# Nanobody variants against a Flavobacterium KTSC domain

This site on a KTSC domain-containing protein from Flavobacterium posed a problem of mixed chemistry. Its helices carried nonpolar and aromatic side chains next to acids and a lysine, so a binder had to cover greasy surface without stranding those charges away from water or a partner.

Target sequence: MTKYPVNAKNILKVGFDEEKEILEIEFKLNVIHHYFNVPIDEFVAFMKASDSEEFYFNYIQCHYHFDIF

Starting nanobody (VHH) sequence: DVQLVESGGGLVQAGGSLRLSCAASGFTLSTSAMYWGRQAPGKGREWVSFIPSRSGRTAYASSVKGRFTISRDNAKNTLYLQMNNLKPEDTALYYCAKSNLSSLNDEDDSWGQGTQVTVSS

In silico complex, binder last:
Amino acid sequence: MTKYPVNAKNILKVGFDEEKEILEIEFKLNVIHHYFNVPIDEFVAFMKASDSEEFYFNYIQCHYHFDIF
Amino acid sequence: DVQLVESGGGLVQAGGSLRLSCAASGFTLSTSAMYWGRQAPGKGREWVSFIPSRSGRTAYASSVKGRFTISRDNAKNTLYLQMNNLKPEDTALYYCAKSNLSSLNDEDDSWGQGTQVTVSS
Repeated sequence: MTKYPVNAKNILKVGFDEEKEILEIEFKLNVIHHYFNVPIDEFVAFMKASDSEEFYFNYIQCHYHFDIF
Repeated sequence: DVQLVESGGGLVQAGGSLRLSCAASGFTLSTSAMYWGRQAPGKGREWVSFIPSRSGRTAYASSVKGRFTISRDNAKNTLYLQMNNLKPEDTALYYCAKSNLSSLNDEDDSWGQGTQVTVSS
């Protein structure tokens, strides 16, 4: 899974596994979330949003099942 | 060859409404991820709204959420942006784009030329 840095206060990197439809978000303090069943369209929209944390809170958080690592 | 032509811009009083249209050709809009962006004078481009190609939710910038609605008419191959309760801060050149799902660079997306929206106080 390739991870891409983002310009955000609490989100450091974002990765996506297209085959498994898993969105990975790496936060500060080495906290990693895997969101399941995320379509590629959502990942691309997330990476294109002007404010990545705003997008995360509005459209990712509480919208997909996830695990914490 | 992908072409996007925006229309429906104009001058409107604050509190008013406009509906922007983006006529698409050279691809099937119903199976494409599309978005609206805007650029105010002297500012960089700002993402406004997104509509996915398949499953997923429409998304909006916080500055427009609750006032703007992105939609499409697959029979007309046309993307829309319904803009309600317009504010002077919404004054900008509005453009539609087709997301290139193989690239994260906006430069690789297909862009329209834009339509001007001016909101007077």

All structures and binding outcomes here were computed, and none was measured. Residues were numbered sequentially along each chain, not by an antibody scheme. Each trial was built on and compared with the best design so far, called the parent.

## CDR3 and CDR2 against the target's Val44 helix

Trial 1. Predicted binding strength for the S99P variant was higher than for the starting design. The start had no reliable placement on the target, whereas the variant docked with Pro99 of CDR3 against target Val44. Proline offers a nonpolar ring and restricts the backbone, and either property may have helped. This variant became the parent.

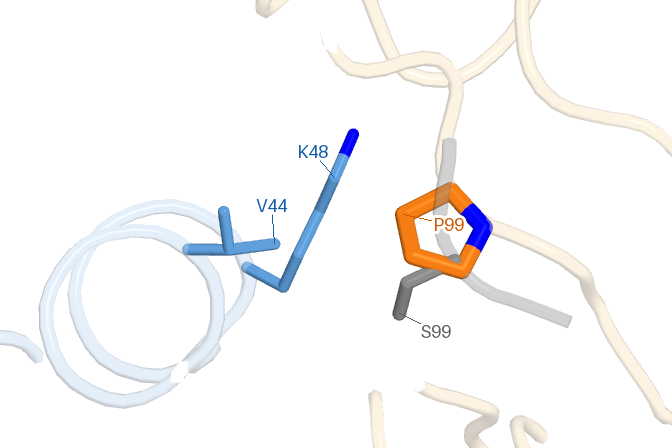
S99P near target Val44 and Lys48, with the old side chain in gray, the new one in orange and target residues in blue. The close-ups each come from a single predicted structure, whose polar contacts are dashed; a bond that most other predictions lack is treated as absent in the text.

Trial 2. Carrying F50L, the binder was predicted to bind far worse than the parent. Phe50 in CDR2 had rested on target Asp41, Val44 and Ala45, and with leucine the complex could not be modelled with confidence. Hydrophobicity alone was apparently no substitute for the flat ring.

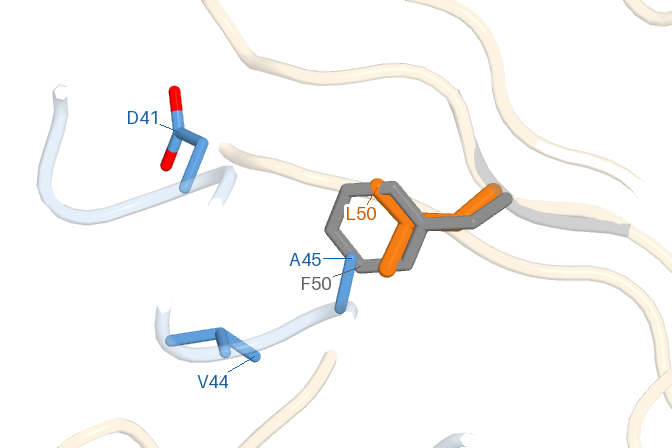
F50L beside target Asp41, Val44 and Ala45.

Trial 3. Against this target, F50M was computed to be unfavorable. The drop was smaller than with leucine, but the docking was again uncertain. A flexible methionine probably could not reproduce the ring's fit over target Asp41, Val44 and Ala45, and the parent kept Phe50.

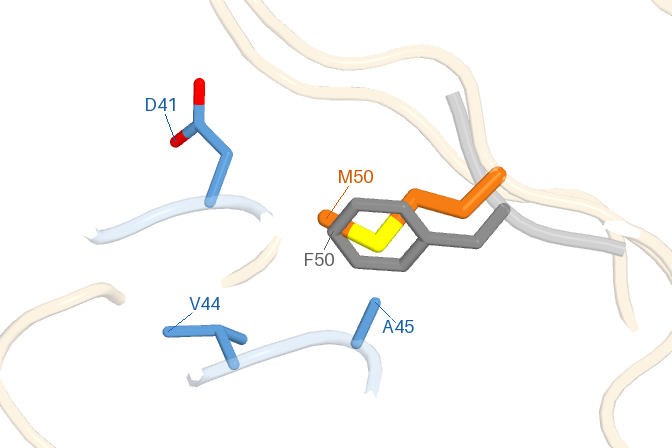
F50M beside target Asp41, Val44 and Ala45.

## Around target Glu42 and Phe43

Trial 4. The R57W mutation hurt predicted binding. Arg57 in CDR2 had formed a salt bridge with target Glu42, hydrogen-bonded to the backbone of target Tyr59 and leaned on target His63. Tryptophan kept only the histidine contact. Packing shifted elsewhere, with gains and losses, but the missing charge and hydrogen bond seemed the likeliest cost, and arginine stayed.

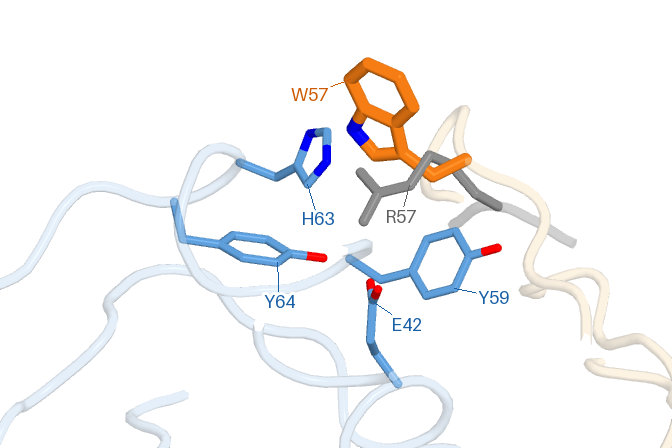
R57W among target Glu42, Tyr59, His63 and Tyr64.

Trial 5. The modelled effect of A59V+L104I on binding was detrimental. In CDR2, Val59 met target Phe55 and Tyr59 just as alanine had. In CDR3, Leu104 had reached target Tyr4, Phe43 and Met47, while isoleucine missed Phe43. Branching nearer the backbone may have suited that patch less well, although the two mutations were not separated. Neither was kept.

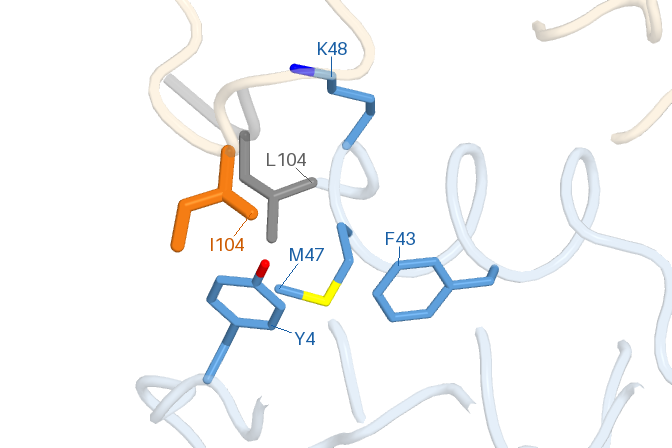
L104I with target Tyr4, Phe43, Met47 and Lys48.

Trial 6. Expected binding strength for P52Y+N100D was about level with the parent, which was retained. Pro52 in CDR2 had touched target Asp41, and tyrosine extended this to Glu42 and Ala45, with a hydrogen bond to Glu42. Binder position 100 had no lasting contact in either form. Binder Phe50 and Trp47 lost contacts, which may have offset the gains.

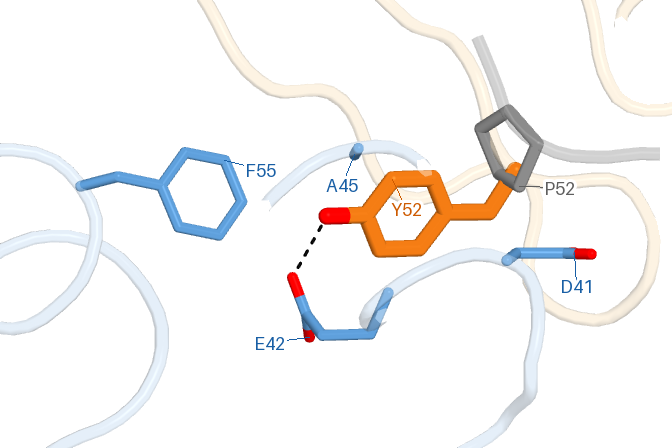
P52Y with target Asp41, Glu42, Ala45 and Phe55.

Trial 7. With A33N+L104V, the binder was expected to bind far worse than the parent, and it had no dependable docked position. Ala33 in CDR1 had only grazed target Asp41, while Leu104 had covered target Tyr4, Phe43 and Met47. Valine may have been too short, or asparagine too large for its place. The pair was dropped.

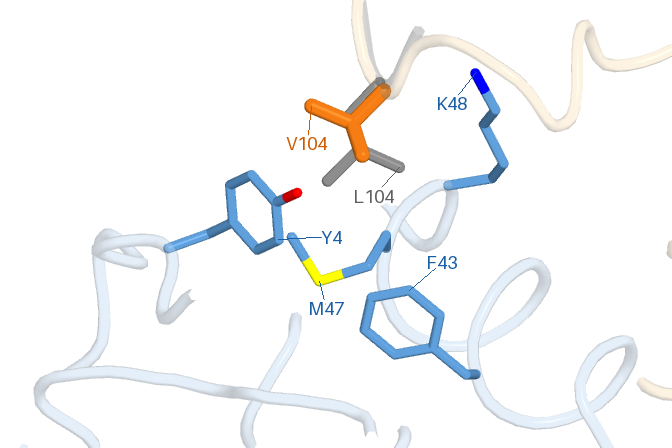
L104V, with the variant overlaid on the parent's pose, near target Tyr4, Phe43, Met47 and Lys48.

## CDR3 beside target Lys48 and Val44

Trial 8. S103R+D109H was predicted to be strongly unfavorable and was not carried forward. In the parent, Asp109 had formed a salt bridge with target Lys48, and Ser103 had brushed the same lysine. The variant could not be placed reliably. Removing an acid while adding a positive charge plausibly spoiled the electrostatic match, though each mutation's share was unknown.

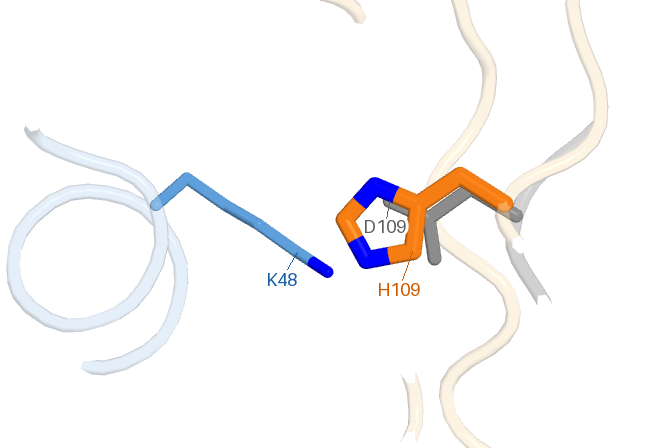
D109H near target Lys48, with the variant superposed on the parent's pose.

Trial 9. The L101G mutation helped predicted binding. Leu101 had made only glancing contact with target Val44, and glycine made no consistent contact, so the contacts did not explain the gain. Extra backbone freedom in CDR3 was one possibility. The parent now carried S99P+L101G.

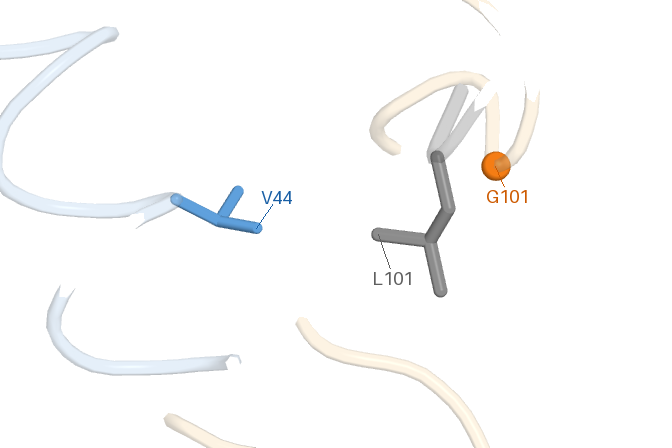
L101G next to target Val44.

## Across the helix from target Asp41 to Lys48

Trial 10. The computed effect of F50Y on binding was severely detrimental. Phe50 had lain against target Asp41, Val44 and Ala45, and adding a hydroxyl left no trustworthy pose. There may have been neither room nor a partner for that polar group, and phenylalanine stayed.

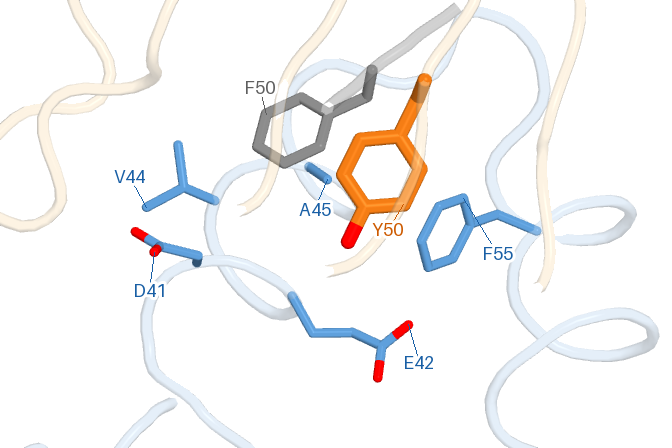
F50Y with target Asp41, Glu42, Val44, Ala45 and Phe55.

Trial 11. Modelled binding strength for T58I+P99A was far lower than for the parent. Binder position 58 in CDR2 skimmed target Tyr59 before and after. Ala99 only grazed target Val44 and Lys48, where proline had packed against Val44, and binder Phe50 lost target Asp41. This agreed with the value of proline in the first trial, but T58I could also have contributed. Both were dropped.

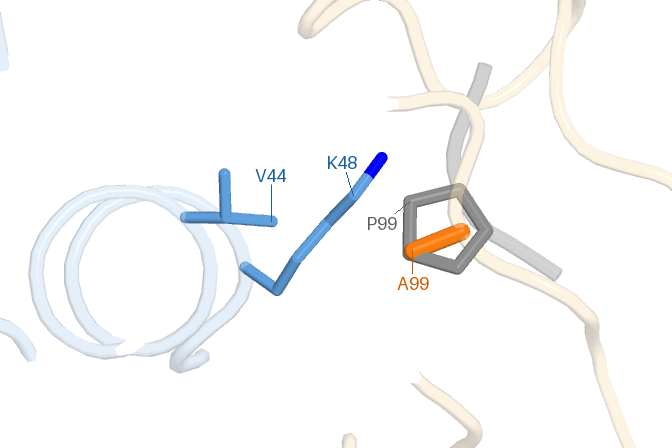
P99A near target Val44 and Lys48.

Trial 12. Carrying F50W+P99F, the binder was computed to bind far worse than the parent, with no convincing docked arrangement. Phe50 and Pro99 had both touched target Val44, so enlarging them together may have crowded the helix. The parent was unchanged.

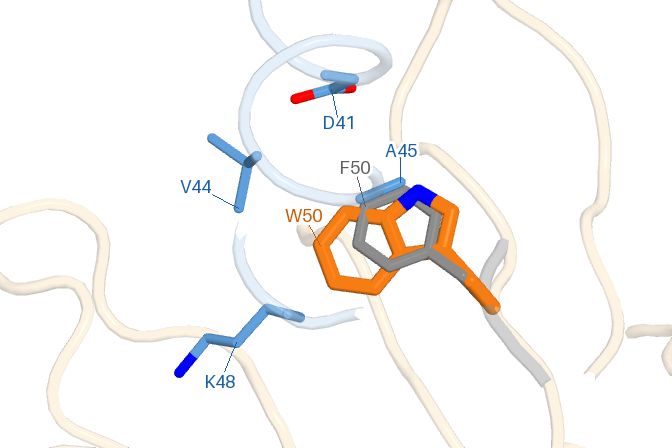
F50W with target Asp41, Val44, Ala45 and Lys48.

Trial 13. Y35V+G56L was modelled as strongly unfavorable and was set aside. Tyr35 in CDR1 had rested against target Lys48, Gly56 in CDR2 had made no lasting contact, and the variant's placement was uncertain. Valine may have fallen short of the lysine, or leucine may have distorted a turn that needed glycine.

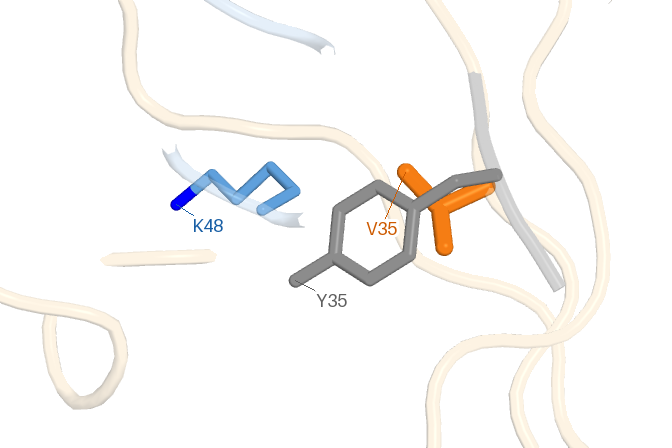
Y35V near target Lys48, with the variant overlaid on the parent's pose.

## CDR2, its neighbours and the target's flanking loops

Trial 14. The R54E mutation badly hurt predicted binding and left the docking unresolved. Arg54 in CDR2 had only brushed target Asp41, so direct contact explained little. Charge seemed a better explanation, since a glutamate would have approached a region bearing target Asp41 and Glu42. Arginine was retained.

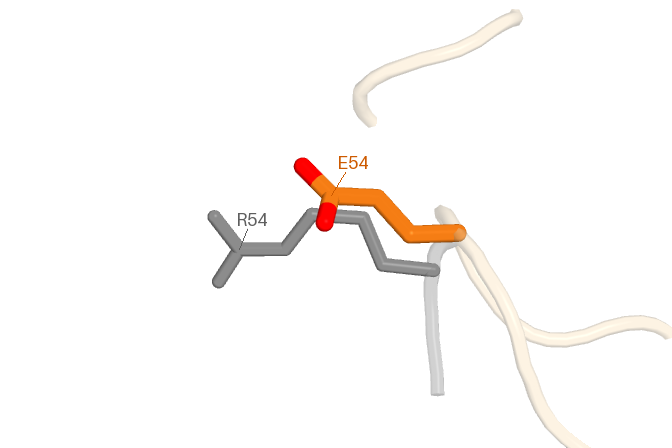
R54E, with no target residue close enough to be drawn.

Trial 15. The predicted effect of P52F+S55Y on binding was favorable. Phe52 spread across target Asp41, Glu42 and Ala45, where proline had met only Asp41. Ser55 had lacked a stable contact, but Tyr55 lay against target Pro39 and Tyr64 and hydrogen-bonded to the backbone of target Asn37.

Elsewhere, framework Trp47 traded a hydrogen bond with target Ser50 for one with the Ala45 backbone, binder Ala33 settled on target Asp41, and binder Tyr35 and Phe50 lost some packing. Broader aromatic coverage probably helped, although neither mutation was tested alone. Both joined the parent.

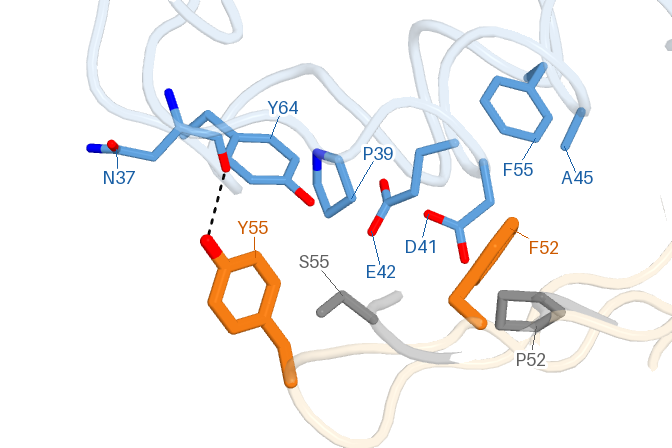
P52F+S55Y with target Asn37, Pro39, Asp41, Glu42, Ala45, Phe55 and Tyr64.

Trial 16. Computed binding strength for the Y35W variant was far lower than for the parent. Tryptophan packed against target Lys48, which Tyr35 by then only grazed, but binder Trp47 lost its hydrogen bond and packing at target Ala45, along with its contact to target Phe55. The larger ring seemed to gain its contact at the framework's expense, and it was not kept.

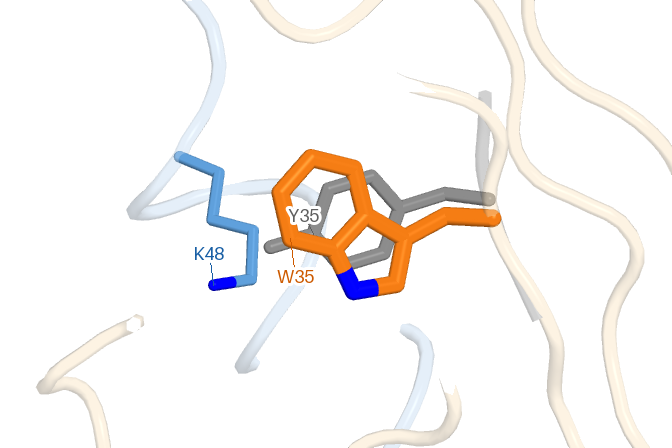
Y35W beside target Lys48.

Trial 17. With Y55H+A59T, the binder was predicted to bind far worse than the parent. His55 held none of the tyrosine's contacts with target Asn37, Pro39 and Tyr64. Thr59 touched target Phe55 as well as Tyr59, while binder Trp47 came away from target Ala45. Losing the loop contacts was a plausible cause, though threonine could not be excluded. The parent stood.

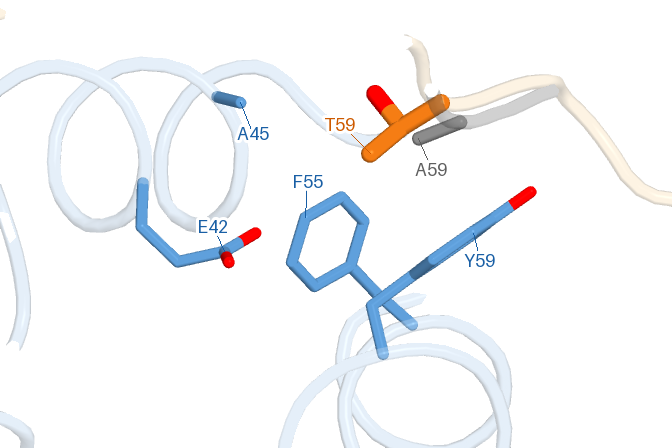
A59T with target Glu42, Ala45, Phe55 and Tyr59.

Trial 18. For this target, S53H+G101V was predicted to be unfavorable and was not adopted. Ser53 in CDR2 had hydrogen-bonded to target Asp41 through both backbone and side chain, and histidine kept only the backbone bond. Val101 packed against target Ile40, Asp41 and Val44, where glycine had hardly touched, but binder Ser102 lost target Ile40. The lost hydroxyl, the bulk at position 101, or both may have outweighed the added packing.

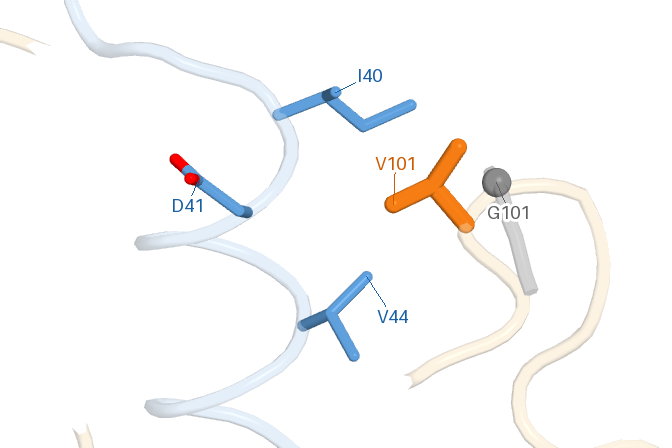
G101V with target Ile40, Asp41 and Val44.

## The interface as a whole

The best design overall was that of trial 15, carrying P52F+S55Y+S99P+L101G. It was predicted to bind far better than the start, and its interface was modelled with moderate confidence.

Final sequence: DVQLVESGGGLVQAGGSLRLSCAASGFTLSTSAMYWGRQAPGKGREWVSFIFSRYGRTAYASSVKGRFTISRDNAKNTLYLQMNNLKPEDTALYYCAKPNGSSLNDEDDSWGQGTQVTVSS

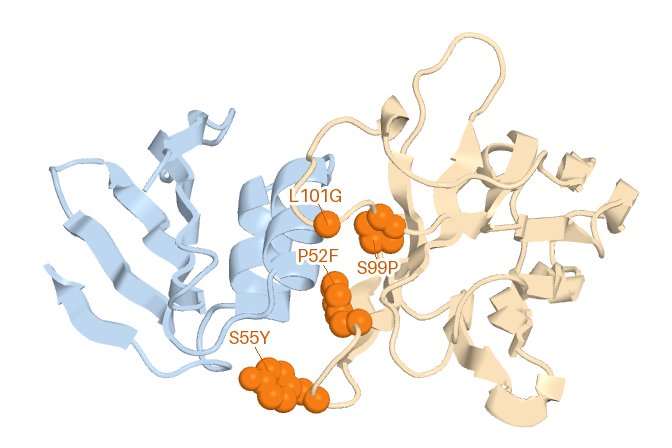
The whole final complex, with the target in pale blue, the binder in pale orange and side chains that differ from the start as orange spheres.

The predictions favored a CDR2 that combined aromatic packing with partners for the target's acids. Phe50 on target Ala45 outranked leucine, methionine and tyrosine. Phe52 on the helix and Tyr55 against target Pro39 and Tyr64 were favored as a pair. Arg54 and Arg57, which formed salt bridges with target Glu21 and Glu42 respectively in the final model, each outranked the replacement tried, and the small Ser53 offered its hydroxyl to target Asp41.

In CDR3, the predictions favored proline at 99 and glycine at 101. On the weaker evidence of paired mutations, they also favored leucine at 104 for the target's Tyr4, Phe43 and Met47 patch, and an acid at 109, which joined binder Asp106 in pairing with target Lys48. Framework Trp47 contributed broad packing but was never varied.

The changes to avoid, by these predictions, were an acid at binder position 54, a more positive CDR3 near target Lys48, any of the tested departures from Phe50, and added bulk at 35 or 101 that bought a local contact while neighbouring residues lost theirs.